Questions at the interface: a two-helix minibinder on a formyl transferase domain

Our target is a formyl transferase N-terminal domain-containing protein from Pseudomonadota, a family named for moving formyl groups between molecules. The sequence we work with may be only one domain of it.

Target sequence: MTVARTATSASPASPWPDRRRIAVVTDPPDGWFAPHAEALTHRLRARGHDACSVSRQEEVPAGDIAFYLSCTRLTPPGLLARNRWNLVVHASALPRGRGFSPLAWQVLEGRNDIPLTMITMAREADAGDIVMQRHLRFRGHELNDEMRARMGAEITGMCFELATAPAPPVVRPQEGEPSHYPRRRPADSRLDPHRTLADQFDLLRTVDNDRYPAFFDLRGHRYVLKIHRQHEGEEG

The site has two characters. One part is compact and largely nonpolar: the loop Thr72 to Pro76 and the helix that follows, with Pro77, Gly78, Leu79 and Ala81, bordered by Gln57 and Glu58. The other is rich in positive charge: Arg123, Arg183, Arg185, Arg211 and Arg222, with Pro186, Tyr212 and Phe215 among them.

The binder is a 77-residue minibinder, two helices joined by a loop.

Starting binder sequence: MTNEEMLKLTQEMLAEQQAELKKLQKELAEVKAEGGSPDPRDMVASLQEEIQEVLDNMAYLKLFIVITIAKIKAERQ

Predicted starting complex, target first:
Amino acid sequence: MTVARTATSASPASPWPDRRRIAVVTDPPDGWFAPHAEALTHRLRARGHDACSVSRQEEVPAGDIAFYLSCTRLTPPGLLARNRWNLVVHASALPRGRGFSPLAWQVLEGRNDIPLTMITMAREADAGDIVMQRHLRFRGHELNDEMRARMGAEITGMCFELATAPAPPVVRPQEGEPSHYPRRRPADSRLDPHRTLADQFDLLRTVDNDRYPAFFDLRGHRYVLKIHRQHEGEEG
Amino acid sequence: MTNEEMLKLTQEMLAEQQAELKKLQKELAEVKAEGGSPDPRDMVASLQEEIQEVLDNMAYLKLFIVITIAKIKAERQ
């Protein structure tokens, strides 16, 4: 018989202690989210939590909360056992818009009100329980870099809000019919040179000038088009 | 979740990745053979990147299978 829980042994740590052990995981660490991950880690430390940035998933320490943000590798179940809460943020009204590039697909559908849904990580991608939902509201002029900057700030705000809350999160299951967004590929950035820029503007909003720029074929040649918004009073 | 349950789940995930690899390799071979897309250069590079991501996932899952087997053995000593 194992020793019964005795009054003389130290109590196990609270599942939601006042000072929390928090990992901010970005794997690989070198994408657009990197400055947001560092800012979040800094803010959490400033609030008194034991927070760290983790650039390789296998290095996630045991703790209370792991935020998996902008991670491209699949997360083995053994890693999820290390933390009580394992959380991601997905840019759709889950269960709708599971899968890839949900911000881009929703913009292409004509949407400027983009839900951000924080969920627990589960075996099935994008299928975990809902912890929190917020909305990004764009005006329609914003390009990819501007939308990502707003999204990164909102994601870190959601993570900070959850991690600093006085009580553990209350979750709810996803409800309704799921839908799935496929992976976008370079060919998806193709412009039709015989249509107006105005008719294709939402496509131009989704392109990544550096990795997957807009392009078109005309007169037997391919032309790459990079788009930038001129900022009022910022003429350089 | 027990270590035995975790092992089974991790093995299922590996099998899913193996199936995805076969699908992507077939798609890559088809693109290279005929250029069925408007620009096979873009498709080849994209498919190669997707394949590498799946290979990385498979290696990762295999590592965790080994780790989980070791935990099961330690529990049974």

In the starting model, the binder's Met6, Leu9 and Met13 on helix 1 rest against the target's Pro77, while Leu61 and Phe64 on helix 2 cover Leu74, Pro76 and their neighbours. Binder acids, among them Glu12, Glu49, Glu50 and Glu53, pair with the target's arginines. All structures and binding outcomes here are computed predictions; nothing was measured in a laboratory.

Each variant below is compared with the incumbent, the best design so far. Try to answer before reading on.

Q: I'm curious: does Met58Ile, on helix 2, leave the target bound more firmly than the incumbent does?

A: No, just as firmly, by prediction, so the incumbent stays. Neither Met58 nor Ile58 has a steady contact with the target. Swapping one nonpolar side chain for another away from the interface probably gives binding little to respond to.

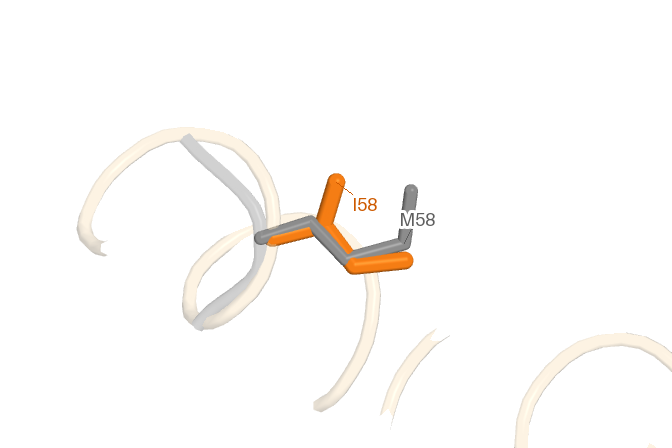
Met58Ile, with the old side chain in gray and the new one in orange; no target residue is close enough to be drawn. These views use one predicted model apiece and draw its polar contacts as dashes; a bond that most other predictions lack is treated as absent in the text.

Q: If you tried Pro38Thr, in the loop between the helices, what would you anticipate for binding?

A: Essentially no change is predicted, and the incumbent stays. Pro38 only grazes the target's Arg190, and Thr38 has no lasting contact at all. So little was there to lose that the flat result is unsurprising.

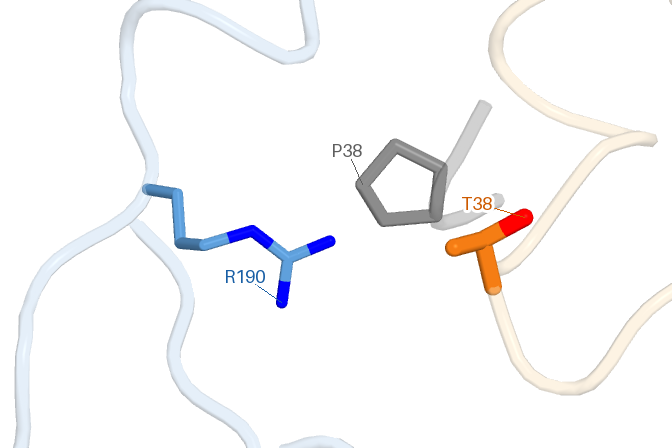
Pro38Thr beside the target's Arg190.

Q: Is Met6Ile, on helix 1, something I'd regret ordering, binding-wise?

A: No, it is predicted to improve binding, and it becomes the new incumbent. Met6 rests on the target's Pro77; Ile6 keeps that contact and adds Gly78, although the binder's Phe64 gives up its own contact with Gly78. Perhaps the stiffer, branched side chain suits this small nonpolar patch better than flexible methionine.

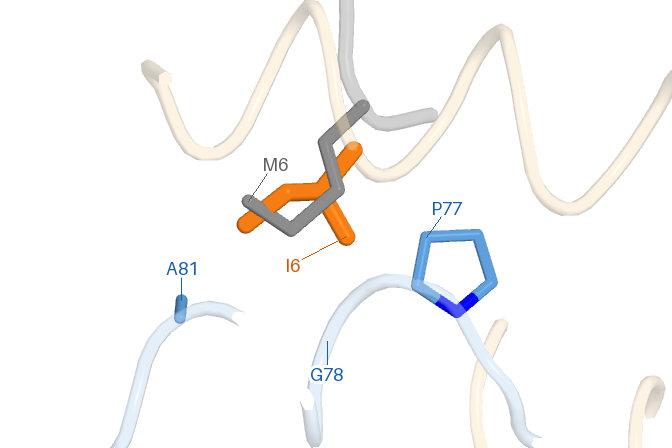
Met6Ile beside the target's Pro77, Gly78 and Ala81.

Q: Does Glu16Gln/Asp42Thr/Leu61Phe, one change on helix 1 and two on helix 2, push the affinity up or down?

A: Neither direction, the prediction says, and the incumbent stays. Gln16 loses the salt bridge to the target's Arg123, and Thr42 replaces a salt bridge to Arg222 with a hydrogen bond. Phe61 still covers Leu74 and Pro76, as Leu61 did. Nearby, the binder's Asp39 gains a salt bridge to Arg190. Gains and losses may cancel, but three changes made together cannot be told apart.

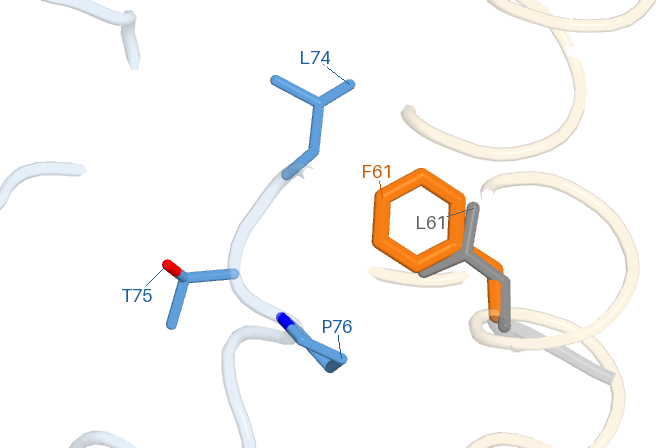
Leu61Phe beside the target's Leu74, Thr75 and Pro76.

Q: Sorry to press you, but is Asp39Leu, in the loop, a favourable change for binding the target?

A: Neutral, by prediction, so the incumbent stays. Asp39 forms a salt bridge with the target's Arg222; Leu39 gives that up and lies against Arg190 instead. The new contact may make up for the lost charge pair, or that pair may have been worth little.

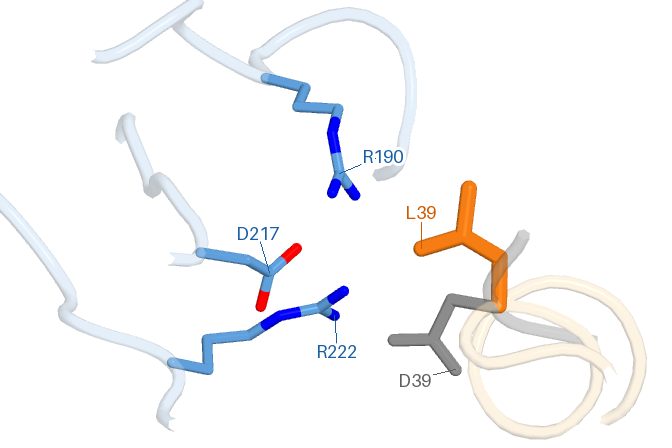
Asp39Leu beside the target's Arg190, Asp217 and Arg222.

Q: Would Leu47Ile, on helix 2, hold the target more firmly than the incumbent?

A: No, just as firmly, as far as the model can tell, and the incumbent stays. Both side chains make only slight contact with the target's Arg185. Elsewhere, the binder's Glu50 loses its salt bridge to Arg183 and Tyr60 a contact with Glu58, yet the predicted binding doesn't register it. The contacts don't explain why.

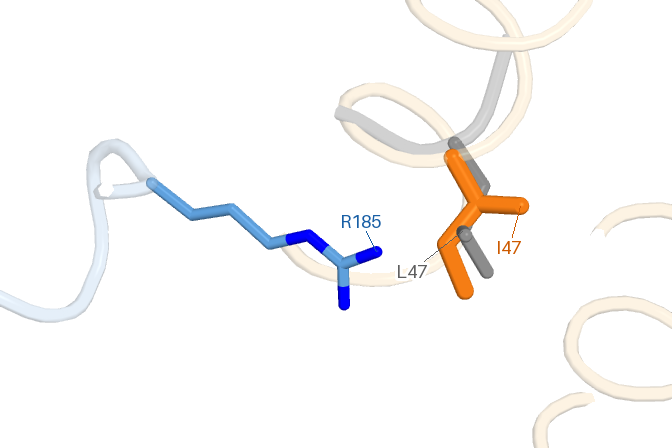
Leu47Ile beside the target's Arg185.

Q: Suppose you tried Gln17Arg, on helix 1. What outcome would you anticipate?

A: Essentially no change in predicted binding; the incumbent stays. Arg17 lies against the target's Leu74 just as Gln17 does. The binder's Glu27 loses its salt bridge to Arg185, so the new positive charge brings no visible advantage at a site already full of arginines.

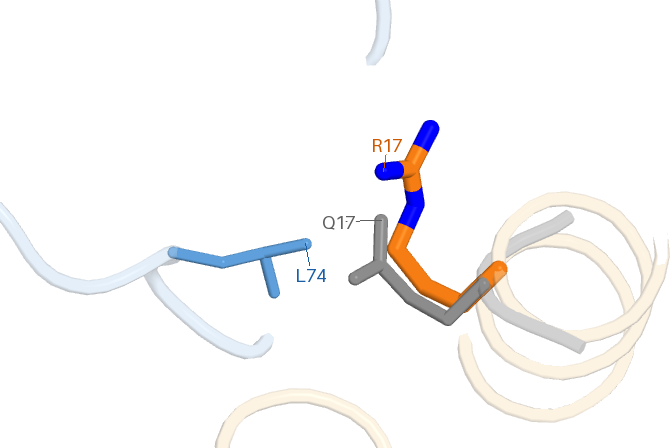
Gln17Arg beside the target's Leu74.

Q: Would I regret ordering Pro38Ala/Tyr60Leu/Leu61Phe, with the first change in the loop and the other two on helix 2?

A: No, binding is predicted to improve, and all three changes join Met6Ile in the new incumbent. Residue 38 touches nothing steadily before or after. Tyr60 gives up hydrogen bonds to the target's Gln57 and Glu58, while Leu60 keeps the contacts with Glu58, Arg73 and Pro76. Phe61 stays on Leu74 and Pro76. The binder's Asp56, Leu63 and Phe64 gain contacts, though Met13, Gln17 and Asp39 each lose one. A smaller side chain at 60 may leave its neighbours more room, but no variant separates the three changes.

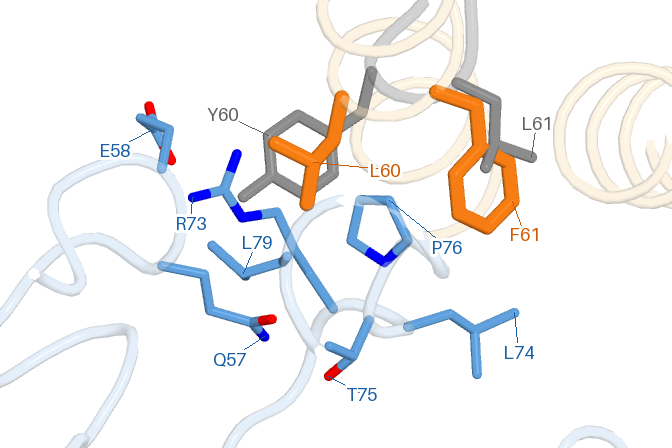
Tyr60Leu/Leu61Phe beside the target's Gln57, Glu58, Arg73, Leu74, Thr75, Pro76 and Leu79.

Q: Asp56Glu, on helix 2, lengthens an acid by one carbon. Does it move the affinity up or down?

A: Neither, it seems, from the prediction, and the incumbent stays. Both acids lie against the target's Arg73, and the charge is the same, which fits a flat result. The binder's Ile6 loses Gly78 and Met43 loses Arg185, without visible cost.

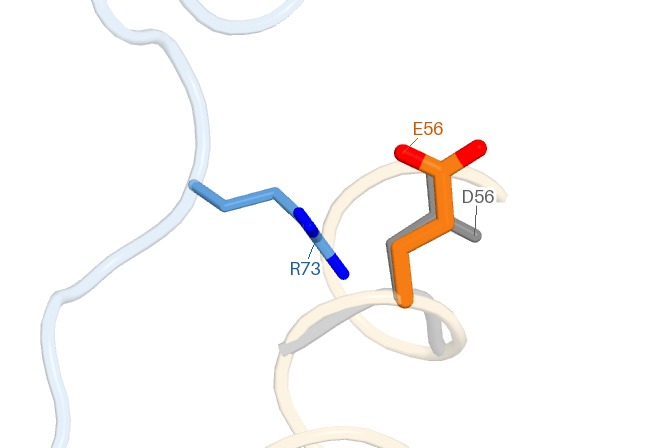
Asp56Glu beside the target's Arg73.

Q: Could you say whether Ile6Met/Leu9Glu/Ile67Lys, two changes on helix 1 and one on helix 2, is favourable for binding?

A: Neutral, according to the prediction; the incumbent stays. Met6 keeps the target's Pro77 but trades Gly78 for Ala81. Glu9 still touches Pro77 and Arg123, and its negative charge may suit that arginine. Lys67, which replaces a residue without steady contact, sits near Arg82, a like charge. The separate effects stay hidden.

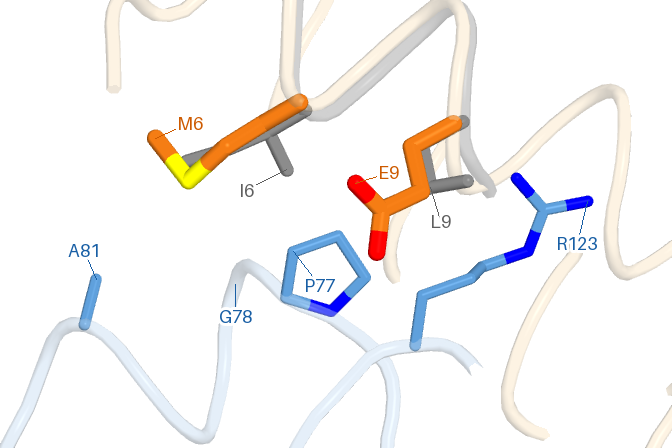
Ile6Met/Leu9Glu beside the target's Pro77, Gly78, Ala81 and Arg123.

Q: I'd value your insight: does Ile6Met/Val44Ile/Leu63Glu, the first on helix 1 and the others on helix 2, bind more firmly than the incumbent?

A: No, just as firmly, on the computed ranking, so the incumbent stays. Met6 keeps the target's Pro77 and loses Gly78. Residue 44 has no steady contact either way. Glu63 replaces a nonpolar contact with Glu58 by a negative charge near that same acid, which should be unhelpful, yet no penalty shows for the set.

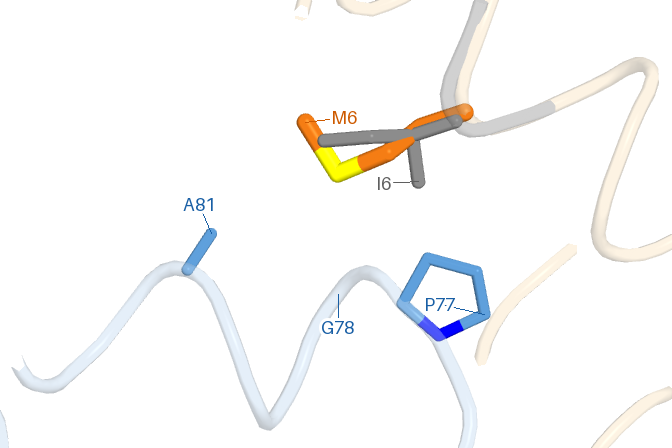
Ile6Met beside the target's Pro77, Gly78 and Ala81.

Q: What would you anticipate from Arg76Lys, near the end of helix 2?

A: Essentially no change in the predicted binding, and the incumbent stays. Neither side chain has a steady contact with the target, and both carry a positive charge, so little is altered.

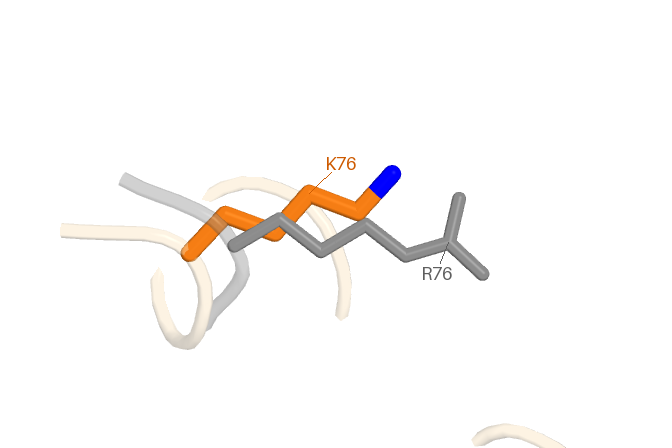
Arg76Lys; no target residue is close enough to be drawn.

Q: Is Leu63Glu, now by itself on helix 2, one I'd regret ordering?

A: Not really; predicted binding is unchanged, and the incumbent stays. Leu63 touches the target's Glu58, and Glu63 puts a second negative charge beside it. Any repulsion seems too weak to matter here, perhaps because water can screen it.

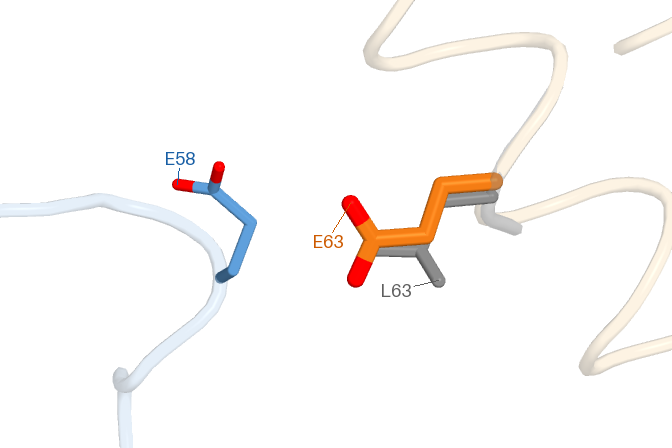
Leu63Glu beside the target's Glu58.

Q: Leu9Gln/Asp42Phe/Glu49Gln makes one change on helix 1 and two on helix 2. Up or down for affinity?

A: Neither direction, by prediction, and the incumbent stays. Gln9 keeps the contacts with the target's Pro77 and Arg123. Phe42 swaps a salt bridge to Arg222 for nonpolar contact with Pro186 and Phe215. Gln49 loses both the salt bridge to Arg211 and the hydrogen bond to Tyr212. Phe42's new contacts may offset the lost charge pairs, but the set can't prove it.

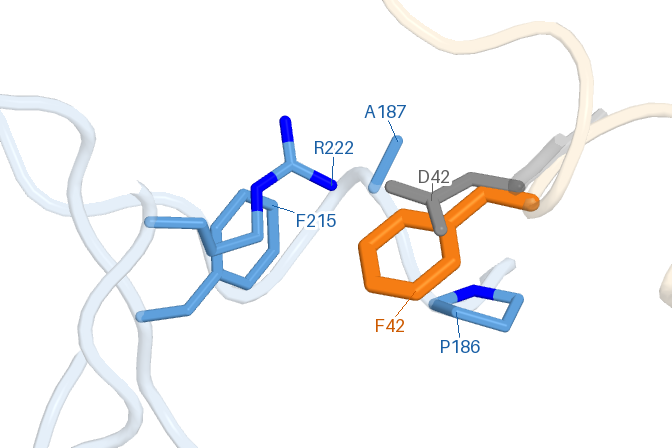
Asp42Phe beside the target's Pro186, Ala187, Phe215 and Arg222.

Q: And is Leu60Trp, on helix 2, a favourable change for binding?

A: No, unfavourable: binding is predicted to get worse, and the incumbent stays. Yet Trp60 touches more of the target than Leu60 does, adding Gln57, Leu79 and a hydrogen bond to the backbone of Leu74. Meanwhile the binder's Asp56 loses Arg73, and Leu63 and Phe64 both lose Glu58. The likely lesson is that a bulky ring here crowds out its neighbours.

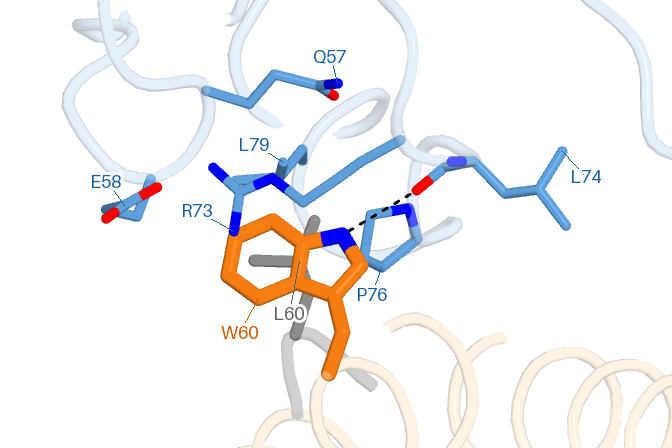
Leu60Trp beside the target's Gln57, Glu58, Arg73, Leu74, Pro76 and Leu79.

The last incumbent is therefore the overall best. It carries Met6Ile, Pro38Ala, Tyr60Leu and Leu61Phe, and is predicted to bind far better than the starting design.

Final binder sequence: MTNEEILKLTQEMLAEQQAELKKLQKELAEVKAEGGSADPRDMVASLQEEIQEVLDNMALFKLFIVITIAKIKAERQ

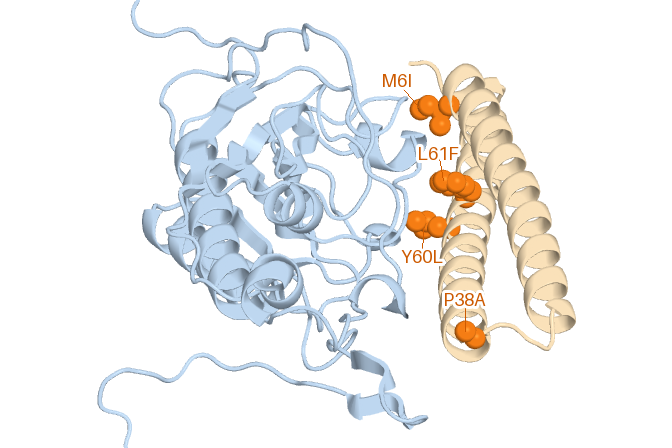
The whole final complex, with the target in pale blue, the binder in pale orange and the side chains that differ from the start as orange spheres.

What does this target want from a binder? On its nonpolar patch, the predictions favor compact, greasy side chains. Binder position 6 meets Pro77 and does better with isoleucine than methionine when tested alone, although two sets that restored methionine ranked level. Position 60 favors leucine over tryptophan; its advantage over tyrosine comes only from a combined variant. Phenylalanine at 61 covers Leu74 and Pro76 and belongs to that same set, but an earlier set containing it was neutral. Phe64, never changed, spans Pro76, Gly78 and Leu79.

Facing the arginines, acids are the natural partners: Glu12 for Arg123, Glu50 for Arg183 and Arg185, Glu53 for Arg183. These were never tested, so their value is inferred. The acids at 16, 39, 42 and 49 look more replaceable, since variants without them held level, though only 39 was changed alone. Asn57, also untested, holds the backbone of Leu74 with a hydrogen bond.

What to avoid is mainly bulk at 60, even when it adds contacts of its own. Changes at positions that hardly touch the target, such as 47, 58 and 76, are predicted to matter little.